A glutamate at the end of a helix, its backbone available for hydrogen bonding, marked one edge of the binding site on excinuclease ABC subunit C from the Bacteroidota/Chlorobiota group. Nearby lay a strand bearing an arginine and a run of hydrophobic side chains. The binder was a 116-residue nanobody. No design was made or assayed, and every structure and outcome here was computed.

Target sequence: MAHSVYILQSEENGRYCVGRSQNPERRVEHHNSTSTGFTARCRPWRLVFQQEFSTKDEAIQAEKLLKGWKSRKMTRYVVEGTIDLEERIGDT

Starting nanobody: EVQLVESGGGLVQAGGSLRLFCAASGFSFSDYVMAWLRQAPGKRREWVALINIKGRALYADSVKDRFTISRDNAKNTVSLQMNSLKPEDTAIYFCARGGETRYDLWGQGTQVTVSS

Folding the sequences together gives this model.
């Protein structure tokens, strides 16, 4: 069973959205087709990162790490590949 | 001069294969996410695949398992191997460099035409 962490980026302002899904491309479609407020003001969103983890617990840990940094720069490093999420959750 | 130049497009029968190449120059290629996008006549440009600086690839569902993106940092090239081609794959294919917010450098594109 696949458990993926994904990262979307707003083409409007470069902000990131981090989440977990078994179908990240469907989540991109949802973000771009519905919603009001912040998500709508940031459209279009593009999928810029996905990493599959063996267990749900690993994916939760990775999502928490990403969100916990509260840093656009650190998130960009994950997207680019400078930081490997799987390595980072293994350090704990 | 900072540029991307695509090549390898052409006419191919359905079920066939093509390999596209994108040559990069004028920037530190190994530091950038690279991508392929495509645009069919009358349609919006759509994302096809991307590859990060460590070689991790990500694919659109419509091409997954048929297309393979790869990069060669020694030659400053990114390539797209396209197998099991379908008429709906007909499009102009663009190589793009990932910027901070959006793709910030584009090639002129190479035409791929898949006949039925």
């Amino acid at each position: 069973m696949a458990h993926s962490v994904y990262i979307l980026q707003s083409e409007e302002n470069g902000r990131y959205c981090v989440g977990r899904s078994q179908n990240p491309e469907r989540r991109v479609e949802h973000h771009n087709s519905t919603s009001t407020g912040f998500t709508a003001r940031c459209r279009p969103w593009r999928l810029v990162f996905q990493q599959e983890f063996s267990t749900k617990d690993e994916a939760i840990q990775a999502e928490k790490l990403l969100k916990g940094w509260k840093s656009r720069k650190m998130t960009r490093y994950v997207v680019e590949g400078t930081i490997d999420l799987e390595e980072r959750i293994g350090d704990t | 001069e900072v540029q991307l130049v695509e090549s390898g497009g052409g006419l191919v029968q359905a079920g066939g294969s093509l390999r596209l190449f994108c040559a990069a120059s004028g920037f530190s290629f190994s530091d950038y996410v690279m991508a392929w996008l495509r645009q069919a006549p009358g349609k919006r440009r759509e994302w096809v695949a991307l590859i990060n600086i460590k070689g991790r690839a990500l694919y659109a569902d419509s091409v997954k398992d048929r297309f393979t993106i790869s990069r060669d940092n020694a030659k400053n090239t990114v390539s797209l191997q396209m197998n099991s081609l379908k008429p709906e794959d007909t499009a102009i294919y663009f190589c793009a460099r990932g910027g901070e917010t959006r793709y910030d450098l584009w090639g002129q594109g190479t035409q791929v035409t898949v006949s039925s």

Residues were numbered sequentially along each chain, without an antibody numbering scheme. At the start, the nanobody's CDR2 loop spanned the target's Leu47 to Gln51 strand and reached Glu80 and Gly81, while CDR3 met the target's Arg46 and the stretch from Gln9 to Gly14. Each round mutated the running best, initially this nanobody, and was compared with it.

## Round 1: Gly98Asp and Thr101Val

Gly98Asp and Thr101Val, both in CDR3, reduced predicted binding. Gly98 had made no steady contact, whereas Thr101 had rested against the target's Asn13 and Gly14 and hydrogen-bonded to Arg46 through the backbone. The variant could not be placed reliably, and the effects of the added charge and the lost hydroxyl could not be separated.

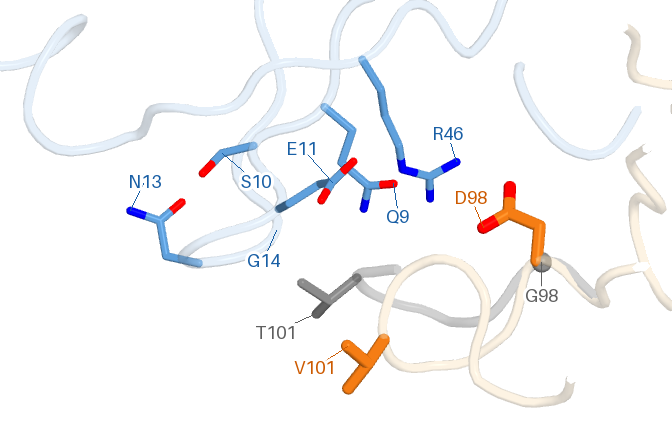
Gly98Asp and Thr101Val laid onto the earlier pose near the target's Asn13, Gly14 and Arg46, with old side chains gray, new ones orange and target residues blue. Here and below, any dashes link polar atoms that lie close in one sampled model; the text counts only contacts that most of the models share.

## Round 2: Asn52Arg

Asn52Arg in CDR2 ranked far lower. Asn52 had lain against the target's Glu80, so arginine might seem a natural partner, yet no dependable complex emerged. The long side chain perhaps lacked room where the compact amide had fitted.

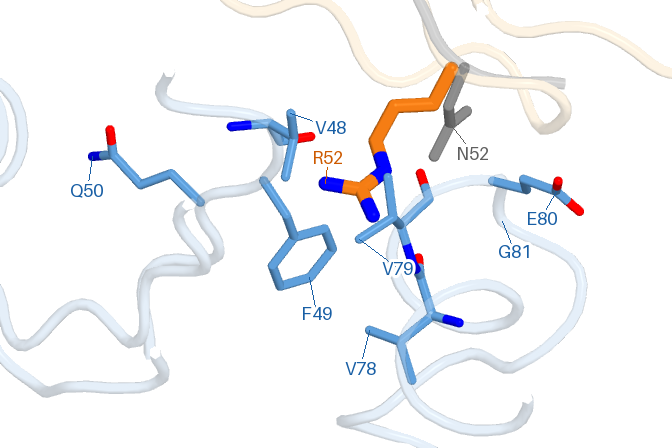
Asn52Arg laid onto the earlier pose near the target's Val79, Glu80 and Gly81.

## Round 3: Leu50Gly

With Leu50Gly in CDR2, the nanobody was predicted to bind more weakly. Leu50 had made a hydrophobic contact with the target's Val48. Glycine has no side chain to cover that surface, which plausibly explained why the pose became uncertain.

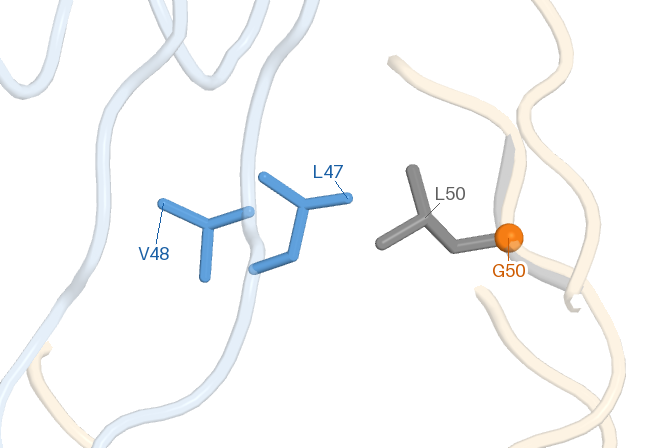
Leu50Gly laid onto the earlier pose beside the target's Leu47 and Val48.

## Round 4: Leu50Val and Arg56Lys

The CDR2 pair Leu50Val and Arg56Lys came out far behind in the prediction. Leu50 had touched the target's Val48, and Arg56 its Gln51. Each replacement kept its chemical class but had less reach, and either might have loosened the hold on the strand. The variant's placement was unresolved.

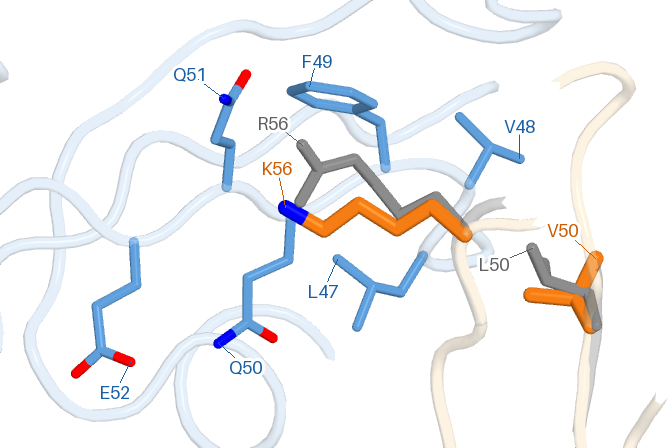
Leu50Val and Arg56Lys laid onto the earlier pose along the target's strand, including Val48 and Gln51.

## Round 5: Val33Leu and Thr101Ile

Val33Leu in CDR1 and Thr101Ile in CDR3 improved predicted binding, and the variant became the running best. Residue 33 shifted from the target's Glu80 to Val79, a hydrophobic partner suited to leucine. Residue 101 traded its contacts with the target's Asn13, Gly14 and Arg46 for a backbone hydrogen bond to Gln9. Elsewhere, the binder's Asp61 lost its backbone hydrogen bond to the target's Glu25. The gain could not be assigned to either mutation alone.

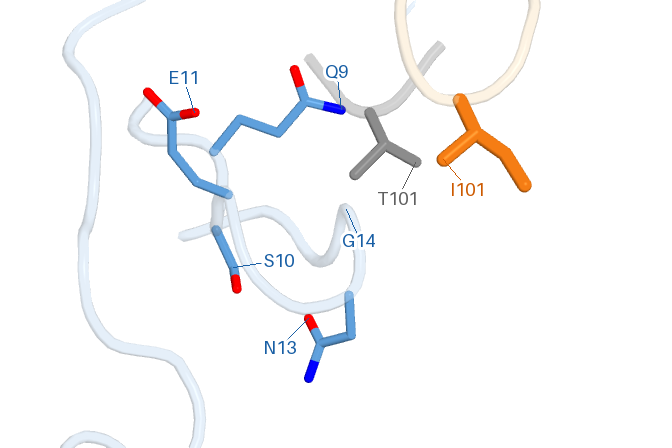
Thr101Ile beside the target's Gln9, Asn13 and Gly14.

## Round 6: Lys54Asn

Lys54Asn in CDR2 underperformed in silico. Lys54 had leaned on the target's Gly81, in the loop just past the helix. Asparagine lacks both the long aliphatic stem and the charge of lysine, and either loss may have mattered, although the pose was too doubtful to tell.

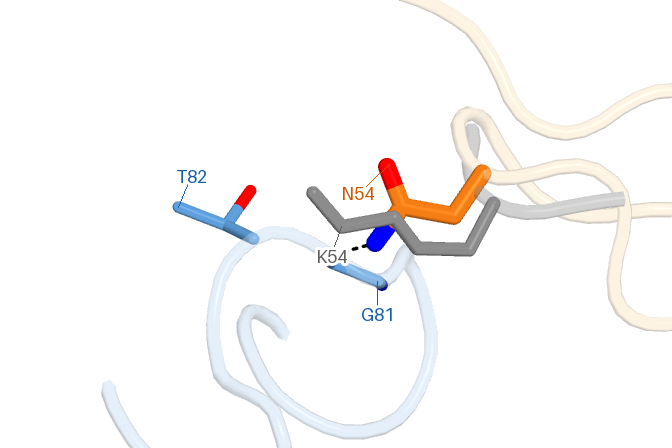
Lys54Asn near the target's Gly81 and Thr82.

## Round 7: Leu33Lys and Lys54Thr

Predicted binding fell sharply with Leu33Lys in CDR1 and Lys54Thr in CDR2. The first put a charge where leucine had met the target's Val79, and the second again shortened the side chain beside the target's Gly81. Both were plausible liabilities, and no trustworthy arrangement of the complex was found.

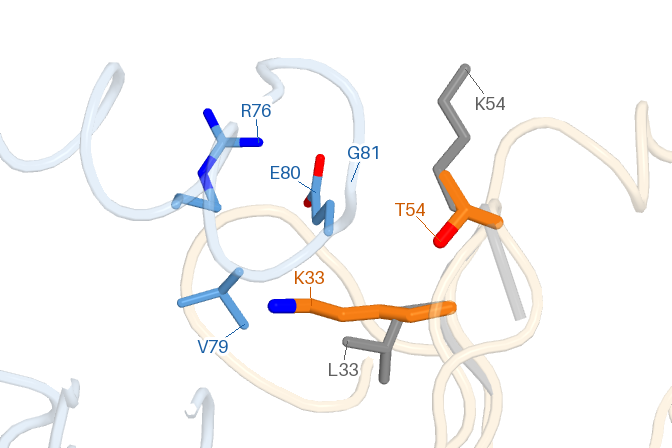
Leu33Lys and Lys54Thr laid onto the earlier pose near the target's Val79, Glu80 and Gly81.

## Round 8: Glu100Tyr

Glu100Tyr in CDR3 was predicted to bind much more weakly. Glu100 had sat against the target's Arg76, a negative side chain beside a positive one. Aromatic rings can stack on arginine, but the uncertain pose gave no support for that here, and losing the charge probably hurt.

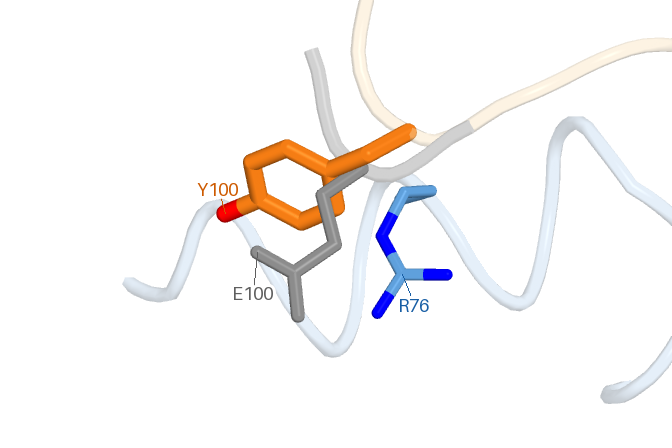
Glu100Tyr next to the target's Arg76.

## Round 9: Glu100Trp

Glu100Trp also ranked lower than the running best, without a credible pose. Both aromatic replacements removed the carboxylate facing the target's Arg76, which suggested a preference for the acid. The contacts did not explain why the larger tryptophan cost less than tyrosine.

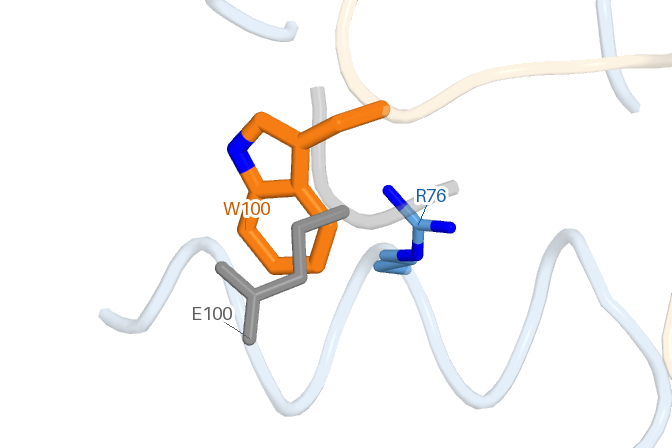
Glu100Trp next to the target's Arg76.

## Round 10: Leu50Tyr

Leu50Tyr greatly reduced predicted binding and left the nanobody's position in doubt. A rigid ring with a polar tip may have been too much for the space over the target's Val48. Since glycine had also lost ground, the position appeared to need a hydrophobic side chain of intermediate size.

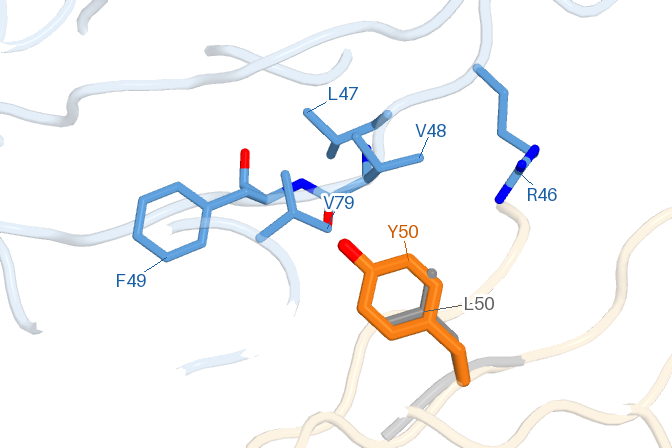
Leu50Tyr laid onto the earlier pose near the target's Val48, Phe49 and Val79.

## Round 11: Asn52Leu and Tyr103His

Together, Asn52Leu in CDR2 and Tyr103His in CDR3 underperformed badly in silico. Besides touching the target's Glu80, Asn52 had by now formed a hydrogen bond to the backbone of Val79, while Tyr103 had one to the target's Arg46. Leucine's side chain cannot hydrogen-bond, and histidine has less reach than tyrosine. Either loss could have mattered, but no reliable pose was available to distinguish them.

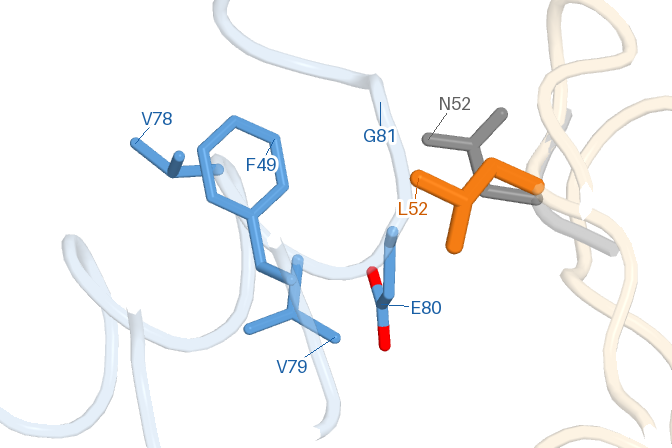
Asn52Leu laid onto the earlier pose beside the target's Val79 and Glu80.

## Round 12: Leu33Val and Ile53Lys

Leu33Val in CDR1, combined with Ile53Lys in CDR2, ranked far lower. The first undid an earlier mutation and shortened the side chain touching the target's Val79. Ile53 had nestled against the target's Glu80 and Gly81, with a backbone-to-backbone hydrogen bond to Glu80. Lysine offered a complementary charge, but the pair gave no convincing complex, perhaps because hydrophobic packing mattered more there.

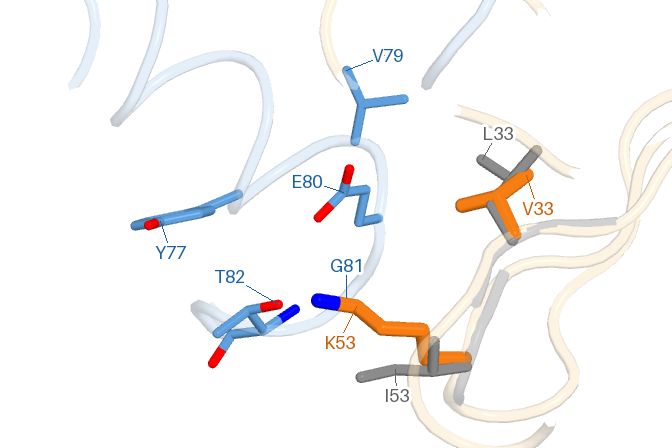
Leu33Val and Ile53Lys laid onto the earlier pose near the target's Val79, Glu80 and Gly81.

## Round 13: Leu50Val and Glu100Asp

Leu50Val in CDR2 and Glu100Asp in CDR3 left the nanobody far behind in the prediction, with no settled pose. Each side chain lost a carbon, one facing the target's Val48 and the other its Arg76. Leu50Val had now appeared in two heavy losses, which cast suspicion on it without clearing the aspartate.

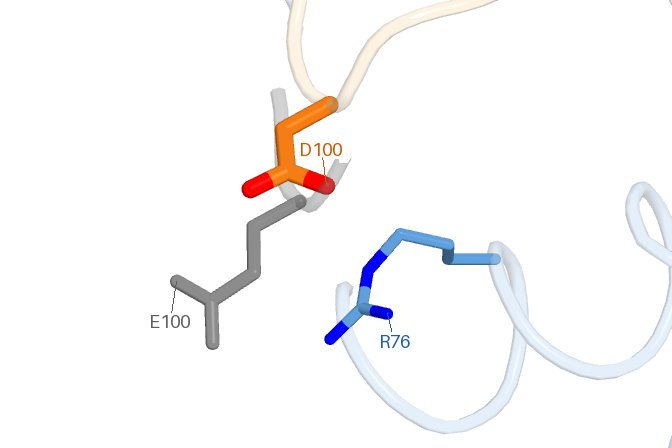
Glu100Asp next to the target's Arg76.

## Round 14: Gly98Leu

Gly98Leu in CDR3 was predicted to bind more tightly and became the running best. Where glycine had made no steady contact, leucine grazed the target's Gln9, Arg46 and Val48. The binder's Ile101 switched its backbone hydrogen bond from the target's Gln9 back to Arg46, while Leu33 lost touch with the target's Val79, and Ile53 with Gly81. Leucine may have filled a gap or steadied the loop, since its light contacts alone hardly explained the gain.

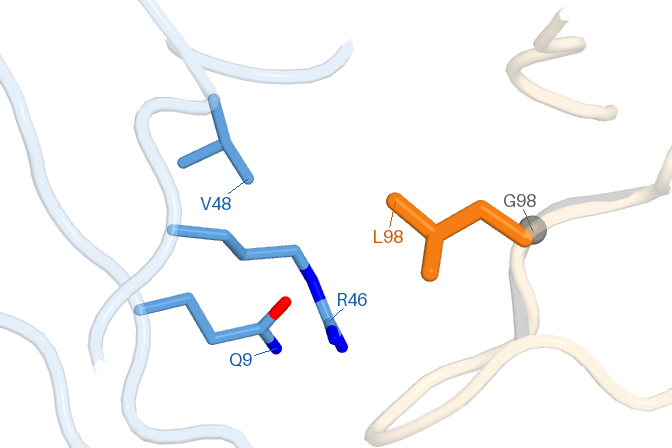
Gly98Leu near the target's Gln9, Arg46 and Val48, with the old binder laid onto the new pose.

## Round 15: Ile53Leu

Ile53Leu in CDR2 outperformed the running best in silico and replaced it. Leucine kept both the packing and the backbone-to-backbone hydrogen bond with the target's Glu80, and the binder's Leu33 regained the target's Val79. Moving the side-chain branch away from the backbone may have let the loop settle better, though the contacts at position 53 showed no difference.

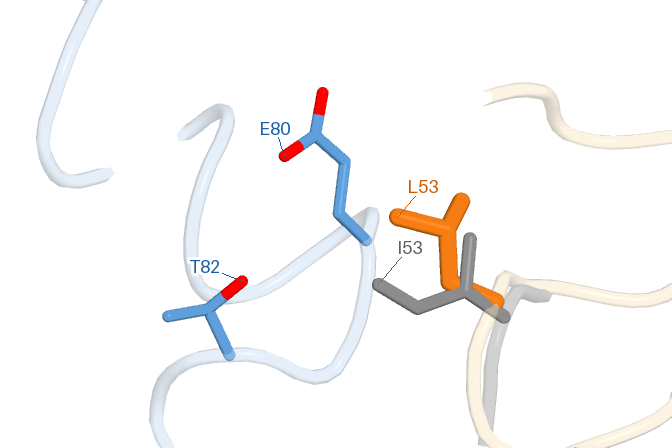
Ile53Leu beside the target's Glu80 and Thr82.

## Round 16: Ile101Val

Ile101Val in CDR3 left predicted binding essentially unchanged, and isoleucine was retained. Both residues lay against the target's Asn13 and Gly14 and hydrogen-bonded to Arg46 through the backbone, so the extra carbon seemed dispensable. This pointed to Gly98Asp as the likelier cause of the loss in round 1, although the surrounding sequence had since changed.

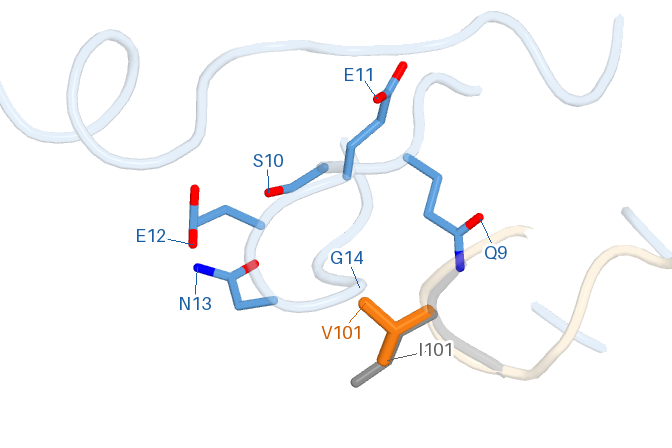
Ile101Val beside the target's Asn13 and Gly14.

## Round 17: Tyr59Phe

Tyr59Phe in CDR2 ranked about level with the running best and was not carried forward. Either ring only brushed the target's Glu25, so the tyrosine hydroxyl apparently contributed little to the interface.

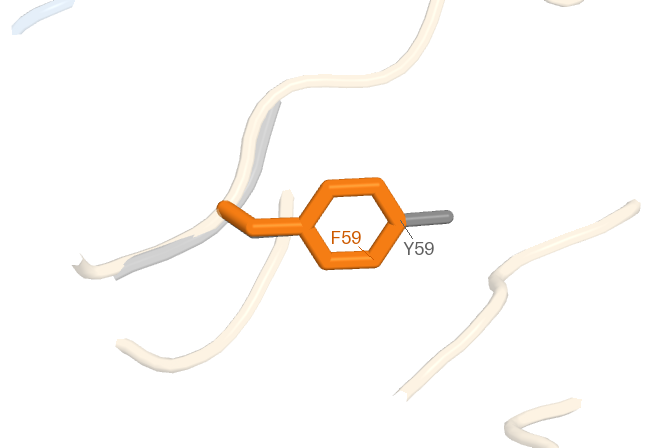
Tyr59Phe, with no target residue close enough to be drawn.

## Round 18: Leu58Arg and Tyr103Asp

Leu58Arg in CDR2 and Tyr103Asp in CDR3 brought a steep drop in predicted binding. Leu58 had covered the target's Leu47, Val48, Phe49 and Gln50, a largely hydrophobic stretch that probably suited a charged group poorly. Tyr103 had by then only skimmed the target's Arg46, though it might also have supported its own loop. With the pose uncertain, neither mutation could be singled out.

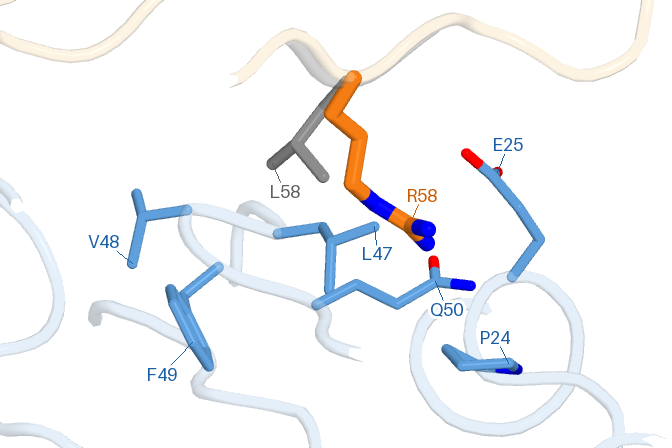
Leu58Arg laid onto the earlier pose over the target's Leu47, Val48, Phe49 and Gln50.

## Round 19: Ser28Thr and Leu58Val

With Ser28Thr in CDR1 and Leu58Val in CDR2, the nanobody came out ahead in the prediction and became the running best. Residue 28 made no steady contact before or after, and Val58 kept leucine's partners from the target's Leu47 to Gln50. In the binder's framework, Trp47 gained contact with the target's Leu47, and Lys64 formed a salt bridge with the target's Glu25, while Leu33 in CDR1 lost the target's Val79. The smaller valine may have let the framework approach more closely, but it was not tested alone.

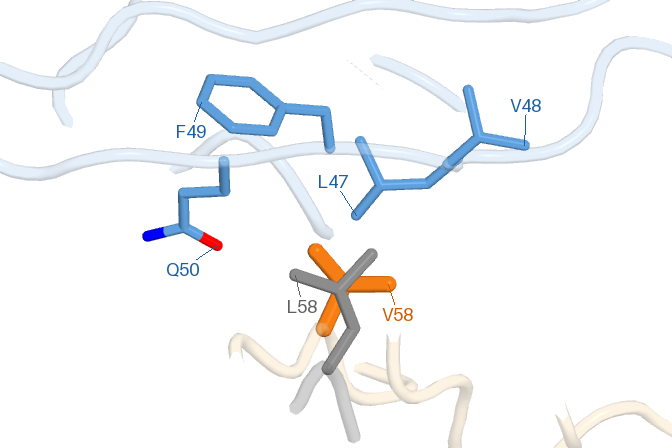
Leu58Val against the target's Leu47, Val48, Phe49 and Gln50.

## What the target favored

The round 19 design was the best overall, ranking far higher than the start with a confidently predicted interface. It carried Ser28Thr, Val33Leu, Ile53Leu, Leu58Val, Gly98Leu and Thr101Ile.

Final nanobody: EVQLVESGGGLVQAGGSLRLFCAASGFTFSDYLMAWLRQAPGKRREWVALINLKGRAVYADSVKDRFTISRDNAKNTVSLQMNSLKPEDTAIYFCARLGEIRYDLWGQGTQVTVSS

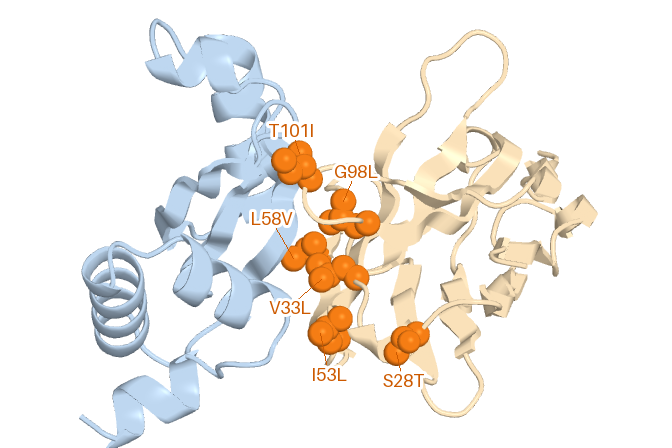
The final complex, with the target pale blue, the binder pale orange and the side chains that differ from the start shown as orange spheres.

Along the target's Leu47 to Gln50 strand, the predictions favored closely fitted hydrophobic side chains: leucine at binder position 50 and valine or leucine at 58, flanked by the binder's Trp47 and Arg56. At the helix end, they favored the binder's Leu33 and Leu53 against the target's Glu80, a compact Asn52 bonded to the backbone of the target's Val79, and a long Lys54 beside the target's Gly81.

In CDR3, the preferred residues were leucine at 98, against the target's Arg46, and isoleucine or valine at 101, against its Asn13 and Gly14. Charged contacts completed the modelled interface, with the binder's Glu100, Asp61 and Lys64 forming salt bridges to the target's Arg76, Arg26 and Glu25, respectively, although the last two pairings were never probed by mutation.

The predictions disfavored glycine or tyrosine at binder position 50, arginine at 52, asparagine at 54 and aromatic rings at 100. On the weaker evidence of paired mutations, they also argued against valine at 50, new charges at 33, 53, 58 or 98, and replacing Tyr103. Overall, they favored modest hydrophobic adjustments around the existing polar contacts over adding a charge simply because an opposite one lay nearby.